# Designing a minibinder for an Mth938-like domain-containing protein

The target is an Mth938-like domain-containing protein from Pseudomonadota.

Target sequence: MDLSESVTKHPNIIKSAAADYCEFYHQIYRQSIIIPWDDAVESVKINDVSSLNTRLIKRLAKFNPEVILLATGERIVFPDTEILTPLIKNNIGFEVLDNQAAARTFNILMSEDRKVVCLMLIAD

Starting binder: MTEEQFEILKKAQKVAREAKKKGLSPEEVRNRFREIREAAGDKISDSMKEALESIEEQAEQGLIPGEPPNPNGKPFFGEQIERKQ

In silico complex, binder last:
Amino acid sequence: MDLSESVTKHPNIIKSAAADYCEFYHQIYRQSIIIPWDDAVESVKINDVSSLNTRLIKRLAKFNPEVILLATGERIVFPDTEILTPLIKNNIGFEVLDNQAAARTFNILMSEDRKVVCLMLIAD
Amino acid sequence: MTEEQFEILKKAQKVAREAKKKGLSPEEVRNRFREIREAAGDKISDSMKEALESIEEQAEQGLIPGEPPNPNGKPFFGEQIERKQ
Repeated sequence: MDLSESVTKHPNIIKSAAADYCEFYHQIYRQSIIIPWDDAVESVKINDVSSLNTRLIKRLAKFNPEVILLATGERIVFPDTEILTPLIKNNIGFEVLDNQAAARTFNILMSEDRKVVCLMLIAD
Repeated sequence: MTEEQFEILKKAQKVAREAKKKGLSPEEVRNRFREIREAAGDKISDSMKEALESIEEQAEQGLIPGEPPNPNGKPFFGEQIERKQ
């Protein structure tokens, strides 16, 4: 009998994600969300890259993460560089990924005890 | 992200805006992005490489930063990315 397999998962570990949802082990979201490494998941109303702005990026930076993952849905869509200005002085990493890749990367960084925040854009 | 990485991305997005404004051909866009990559040299990290590829794709389609690529309603990863000659 292998008792070592009983592991408590952090509630923000992502079970699966796609362009139109993000599923955690306790809940599914069908709108865009902010997923911090150690705080509650928050819903946001922005669902496409062109609607991103500096204010939202500053909100992500306030978590003081090592890296921000921007999940842009089914494919990578890079945002206007101007909105990234708040990240320069803080030396915060920034990665753009599709939602499935972002979910996998987020979980890997969580397993490494890294401070990651993911903004996942989800189409309704 | 460093100031150097930020400046590289700004140059790339300037090409994208110019491509939309002047109607640059995909080949002209690719040439401009080749010059950017050559000037950056060994400083291009894997994440910067992917960022430049995304911006280049936007520029080739005549899009500005933040605009989604023009989908034709099908999956576009892999073999279905090639649309027209």

Every structure and binding outcome described here is computed, not measured.

## K10Y

The binder's Lys10, in helix 1, only grazes the target's Thr81. Is K10Y likely to make the binder stickier?

Prediction: No, likely unchanged. Tyr10 brushes target Thr81 and Glu82, and binder Phe6 picks up target Thr85. The new ring seems to bury too little surface to matter, and the starting binder remains the working design.

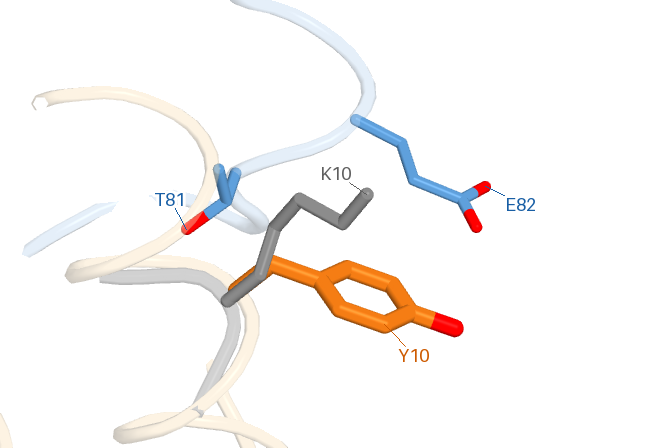
K10Y beside target Thr81 and Glu82, with the old side chain gray, the new one orange and target residues blue. Here and below, any dashes link polar atoms that lie close in one sampled model; some don't hold up in repeat predictions, and the text doesn't count them.

## T2V/F6I

The binder's Thr2 skims target Ile88, while Phe6 in helix 1 rests against target Thr81 and Ile88. Is the T2V/F6I variant expected to bind worse than the working design?

Prediction: Yes, worse, with no reliable binding arrangement. Isoleucine may lack the ring's reach, though either substitution could be responsible.

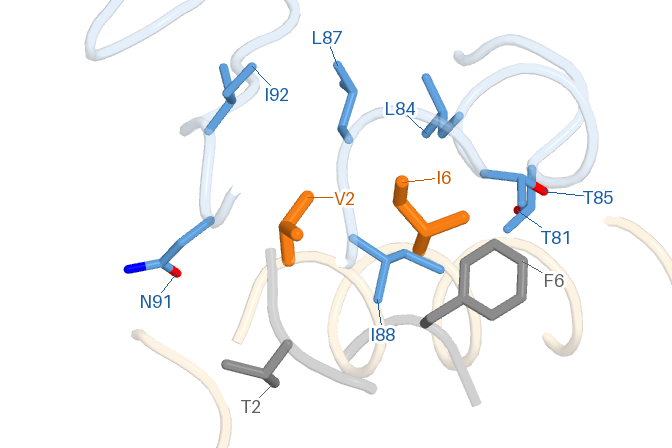
T2V/F6I overlaid on the earlier pose, near target Thr81, Thr85 and Ile88.

## Q13L/F76Y

The binder's Gln13, in helix 1, lies against target Asp80 and Thr81, hydrogen bonding to the Pro79 and Thr81 backbone and the Thr81 side chain. Binder Phe76, in a loop, has no lasting target contact. Would Q13L/F76Y tighten or loosen the modelled grip?

Prediction: Loosen it, leaving the placement uncertain. Leucine cannot replace glutamine's hydrogen bonds, a plausible cause, although Tyr76 may contribute.

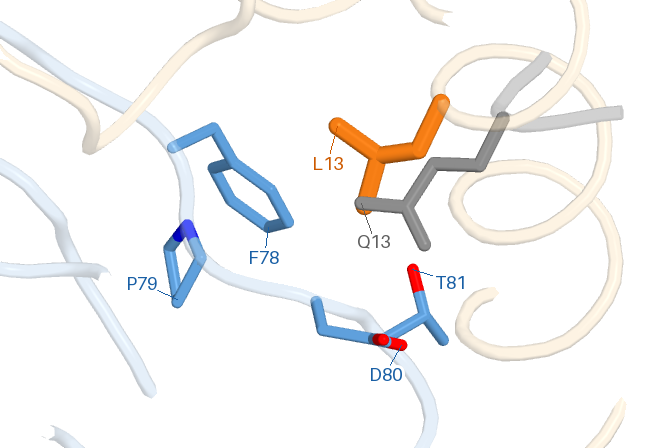
Q13L overlaid on the earlier pose, near target Pro79, Asp80 and Thr81.

## Q13R/S54V

Binder Gln13 bonds to target Pro79 and Thr81, and Ser54 in helix 3 bonds to the backbone of target Phe78. Is Q13R/S54V likely to make the binder stickier?

Prediction: No, likely less sticky, and no dependable pose emerges. Arginine may be too long for glutamine's site and valine lacks serine's hydroxyl, but their effects cannot be separated.

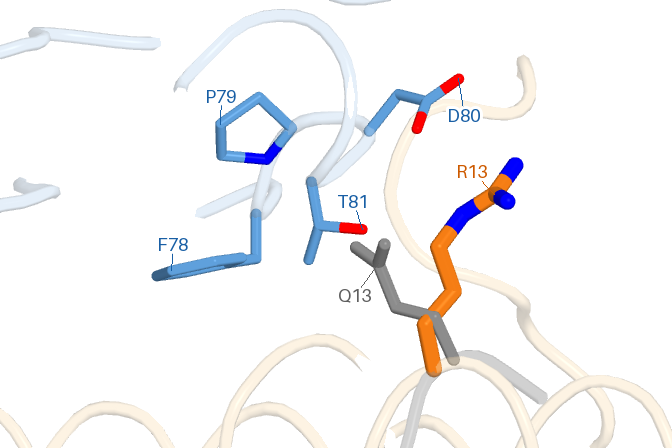
Q13R near target Phe78, Pro79, Asp80 and Thr81.

## Q13V/F76W

Binder Gln13 meets the target from Pro79 to Thr81, whereas binder Phe76 makes no steady contact. Is the Q13V/F76W variant expected to bind worse?

Prediction: Yes, worse, again without a trustworthy pose. Losing glutamine is the common thread in these paired substitutions, which suggests that its amide matters.

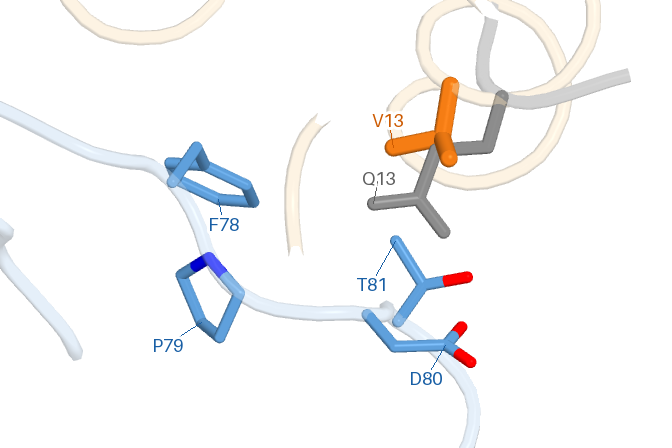
Q13V near target Pro79, Asp80 and Thr81.

## F77M

The binder's Phe77 sits in a loop with no regular target contact. Would F77M tighten or loosen the modelled grip?

Prediction: Neither, likely. Met77 also stays off the target. A backbone hydrogen bond between binder Met1 and target Ile92 disappears at little apparent cost. The working design stands.

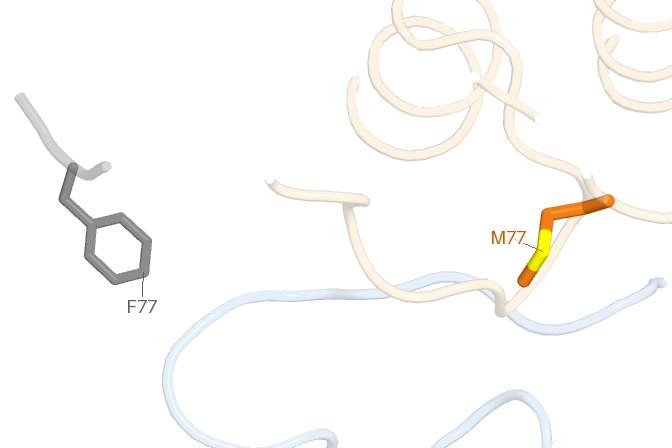
F77M with the old binder overlaid on the new pose and no target residue close enough to draw.

## F76I

The neighboring binder residue, Phe76, likewise has no steady partner on the target. Is F76I likely to make the binder stickier?

Prediction: No, likely unchanged. Isoleucine finds no partner either, and is not kept. This tolerance hints that position 13 drove the earlier paired losses, though those designs put different residues at 76.

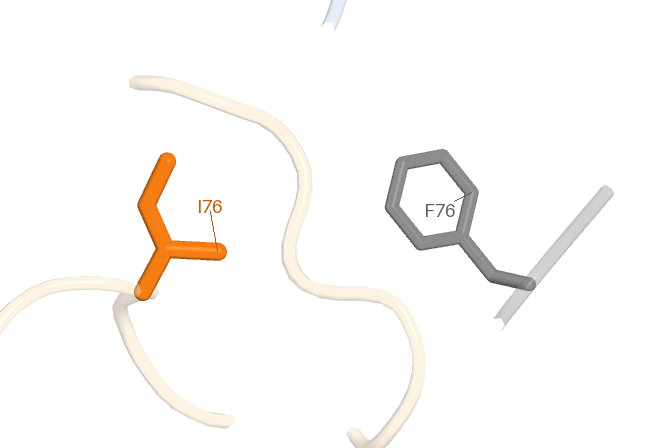
F76I with the old binder overlaid on the new pose and no target residue within drawing range.

## F6Y/L9F

In binder helix 1, Phe6 contacts target Thr81 and Ile88, and Leu9 contacts target Phe78 and Thr81. Is the F6Y/L9F variant expected to bind worse?

Prediction: No, it's better, and it becomes the working design. Tyr6 spans target Thr81, Thr85 and Ile88, while Phe9 meets target Phe78. Binder Gln13 trades its bond to target Pro79 for one to Asp80, and binder Ser54 loses its bond to target Phe78. The larger side chains may cover the surface more fully, but the credit belongs to the pair.

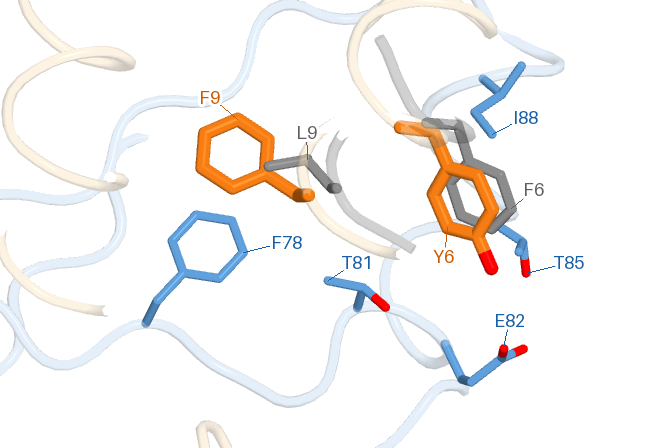
F6Y/L9F against target Phe78, Thr81, Thr85 and Ile88.

## A51G

Ala51, in binder helix 3, presses on target Phe78. Would A51G tighten or loosen the modelled grip?

Prediction: Tighten it greatly, so Gly51 is carried forward. Glycine scarcely touches Phe78, but binder Ser54 and Gln58 regain hydrogen bonds to that residue's backbone, and binder Phe9 reaches target Thr81. Removing the methyl group probably lets the helix settle closer, outweighing glycine's usual cost to helix stability.

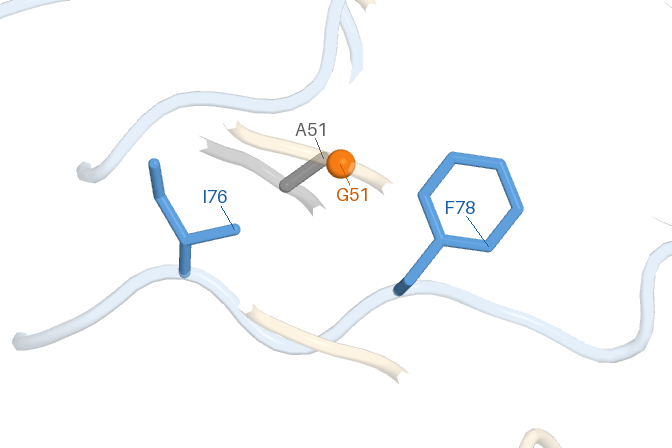
A51G near target Ile76 and Phe78.

## K10L

Binder Lys10 now lightly touches target Thr81 and Glu82. Is K10L likely to make the binder stickier?

Prediction: Yes, likely stickier, and Leu10 joins the working design. It packs against both residues, while binder Gln13 exchanges a hydrogen bond to target Thr81 for packing there. Leucine seems to fit the threonine methyl group and the carbon stem of glutamate better than flexible lysine does.

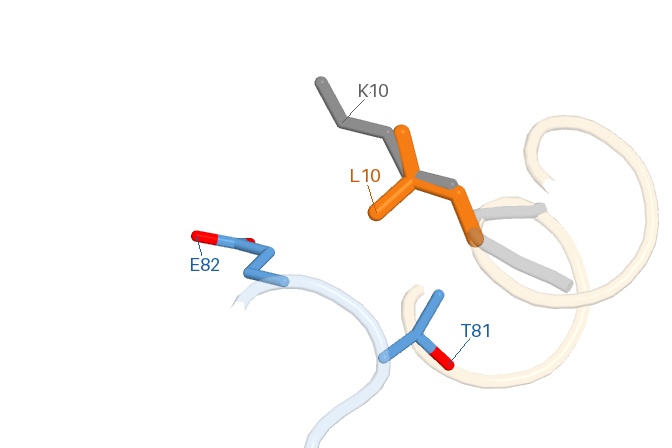
K10L beside target Thr81 and Glu82.

## L10H

Binder Leu10 nestles against target Thr81 and Glu82. Is the L10H variant expected to bind worse?

Prediction: Yes, much worse. His10 only skims them, and binder Gln13 loses its bond to target Asp80 while gaining others. Binder Arg17 forms a salt bridge with Asp80, but this apparently cannot make up for the lost packing. Like tyrosine earlier, the flat ring makes only glancing contact.

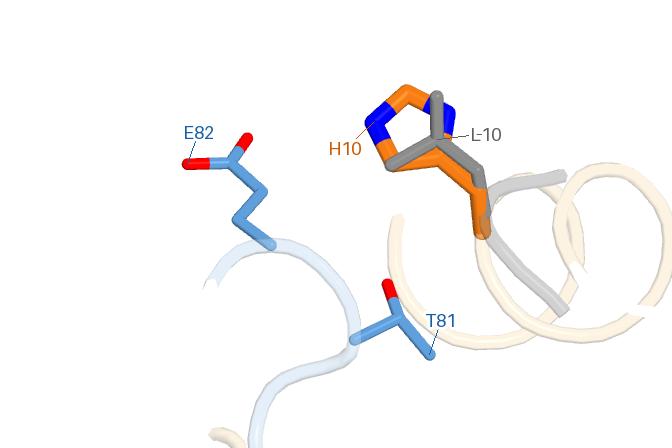
L10H beside target Thr81 and Glu82.

## S54I

Binder Ser54 lies against target Ile76 and hydrogen bonds to the backbone of Ile76 and Phe78. Would S54I tighten or loosen the modelled grip?

Prediction: Loosen it considerably. Ile54 still contacts target Ile76, but both hydrogen bonds vanish and the binder shifts. This exposed backbone appears to need a small polar partner, consistent with the earlier design containing Val54.

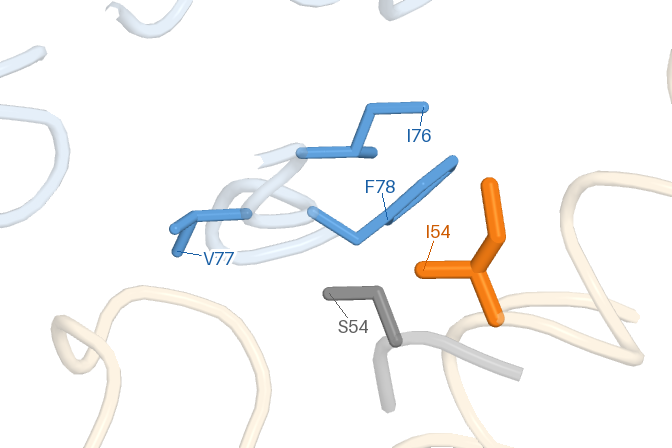
S54I beside target Ile76, Val77 and Phe78.

## Y6H

Binder Tyr6 covers target Thr81, Glu82, Thr85 and Ile88. Is Y6H likely to make the binder stickier?

Prediction: No, likely less sticky. His6 keeps Ile88 and bonds to the Thr81 backbone, but gives up the remaining packing. Broad coverage of this target helix seems worth more than the added hydrogen bond.

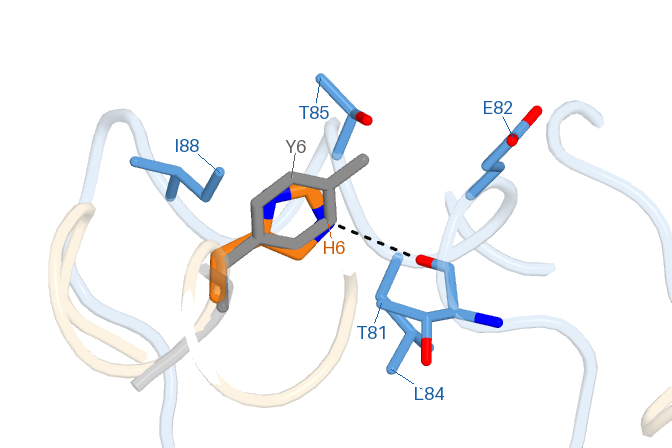
Y6H near target Thr81, Glu82, Thr85 and Ile88.

## F9L

Binder Phe9 rests on target Phe78 and Thr81, with its backbone hydrogen bonded to Thr81. Is the F9L variant expected to bind worse?

Prediction: Yes, far worse. Leu9 retains only Phe78, the pose moves, and binder Ser54 loses target Ile76. This reversal isolates position 9 and suggests that its ring holds the working design in register.

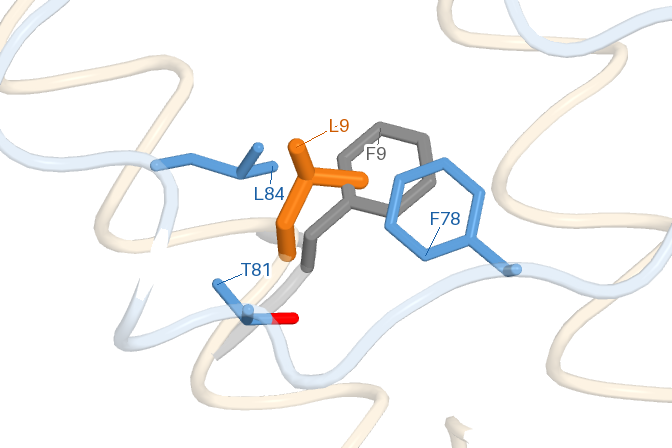
F9L near target Phe78, Thr81 and Leu84.

## F9V

Binder Phe9 bridges target Phe78 and Thr81. Would F9V tighten or loosen the modelled grip?

Prediction: Loosen it sharply. Val9 touches both, but the backbone hydrogen bond goes and the binder slides, with its Met1 moving to target Phe78, Phe94 and Glu95. A smaller side chain may reach the same partners only by displacing the rest of the interface.

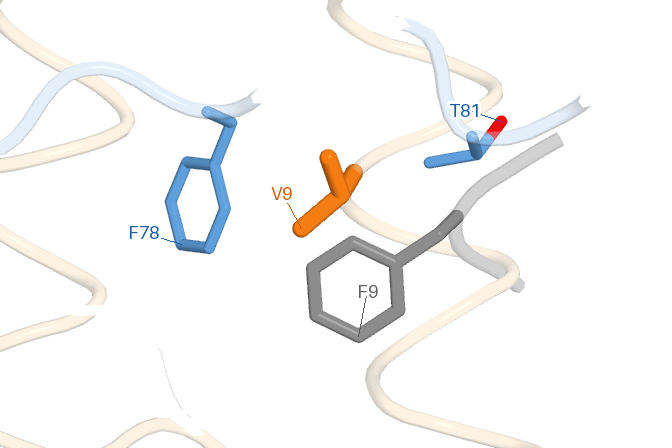
F9V near target Phe78 and Thr81.

## I55F/E67M

Ile55 in binder helix 3 contacts target Phe78, and Glu67 in the following loop grazes target Ser50. Is I55F/E67M likely to make the binder stickier?

Prediction: No, likely far less sticky, with no credible pose. Another ring could crowd target Phe78, which would fit the benefit of shrinking position 51, but Met67 cannot be ruled out.

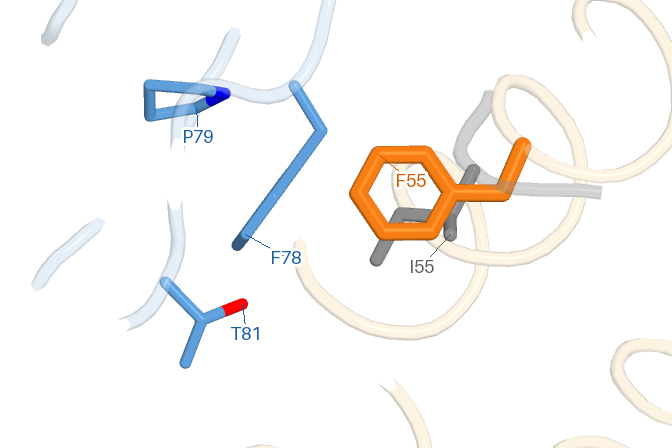
I55F overlaid on the earlier pose, near target Phe78, Pro79 and Thr81.

## L10T/Q13D

Binder Leu10 contacts target Thr81 and Glu82, while Gln13 hydrogen bonds to target Asp80 and the Thr81 backbone. Is the L10T/Q13D variant expected to bind worse?

Prediction: Yes, much worse, and its position on the target is uncertain. Threonine offers less nonpolar surface, and aspartate brings negative charge toward target Asp80 and Glu82. Either or both could explain the loss.

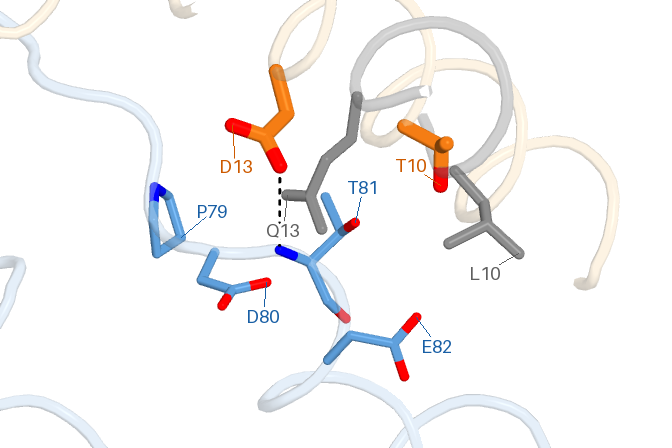
L10T/Q13D near target Asp80, Thr81 and Glu82.

## R17K/G66F

Arg17 in binder helix 1 forms a salt bridge with target Glu82. Gly66, in a binder loop, brushes target Ser50, Phe78, Pro79 and Asp80. Would R17K/G66F tighten or loosen the modelled grip?

Prediction: Loosen it markedly. Lys17 holds no steady contact, and although Phe66 packs against target Phe78 and Pro79, the pose shifts and binder Leu10 loses target Glu82. The missing salt bridge, the added bulk or both may be responsible.

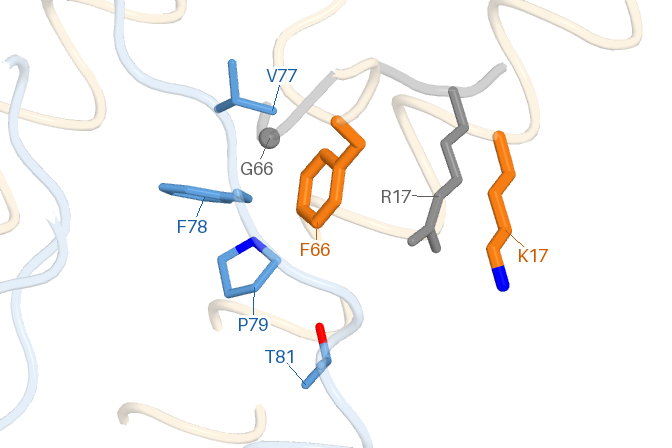
R17K/G66F with the old binder overlaid on the new pose, near target Val77, Phe78, Pro79 and Thr81.

## The final design: F6Y/L9F/K10L/A51G

The best design overall has a confidently modelled interface and is predicted to bind far better than the starting binder.

Final sequence: MTEEQYEIFLKAQKVAREAKKKGLSPEEVRNRFREIREAAGDKISDSMKEGLESIEEQAEQGLIPGEPPNPNGKPFFGEQIERKQ

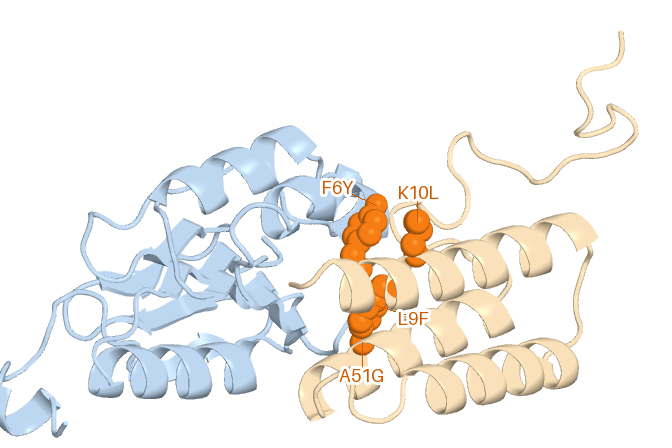
The final complex, with the target pale blue, the binder pale orange and the substituted side chains as orange spheres.

## What does this target want from a binder?

The predictions favor broad packing from binder helix 1: a large aromatic such as Tyr6 across target Thr81, Glu82, Thr85 and Ile88, Phe9 against target Phe78, and Leu10 against target Thr81 and Glu82. They also support keeping binder Gln13 beside target Asp80 and Arg17 opposite target Glu82, though neither is changed on its own.

In binder helix 3, they favor a close approach to the target's Ile76 to Phe78 loop, with Gly51 leaving room, Ile55 contacting Phe78, and Ser54 and Gln58 bonding to the target backbone.

They argue against smaller side chains at binder position 9, histidine at 6 or 10, and a branched nonpolar residue at 54. Less certainly, they disfavor bulky rings at 55 or 66 and negative charge at 13. The single substitutions at binder positions 76 and 77, away from the interface, make little predicted difference.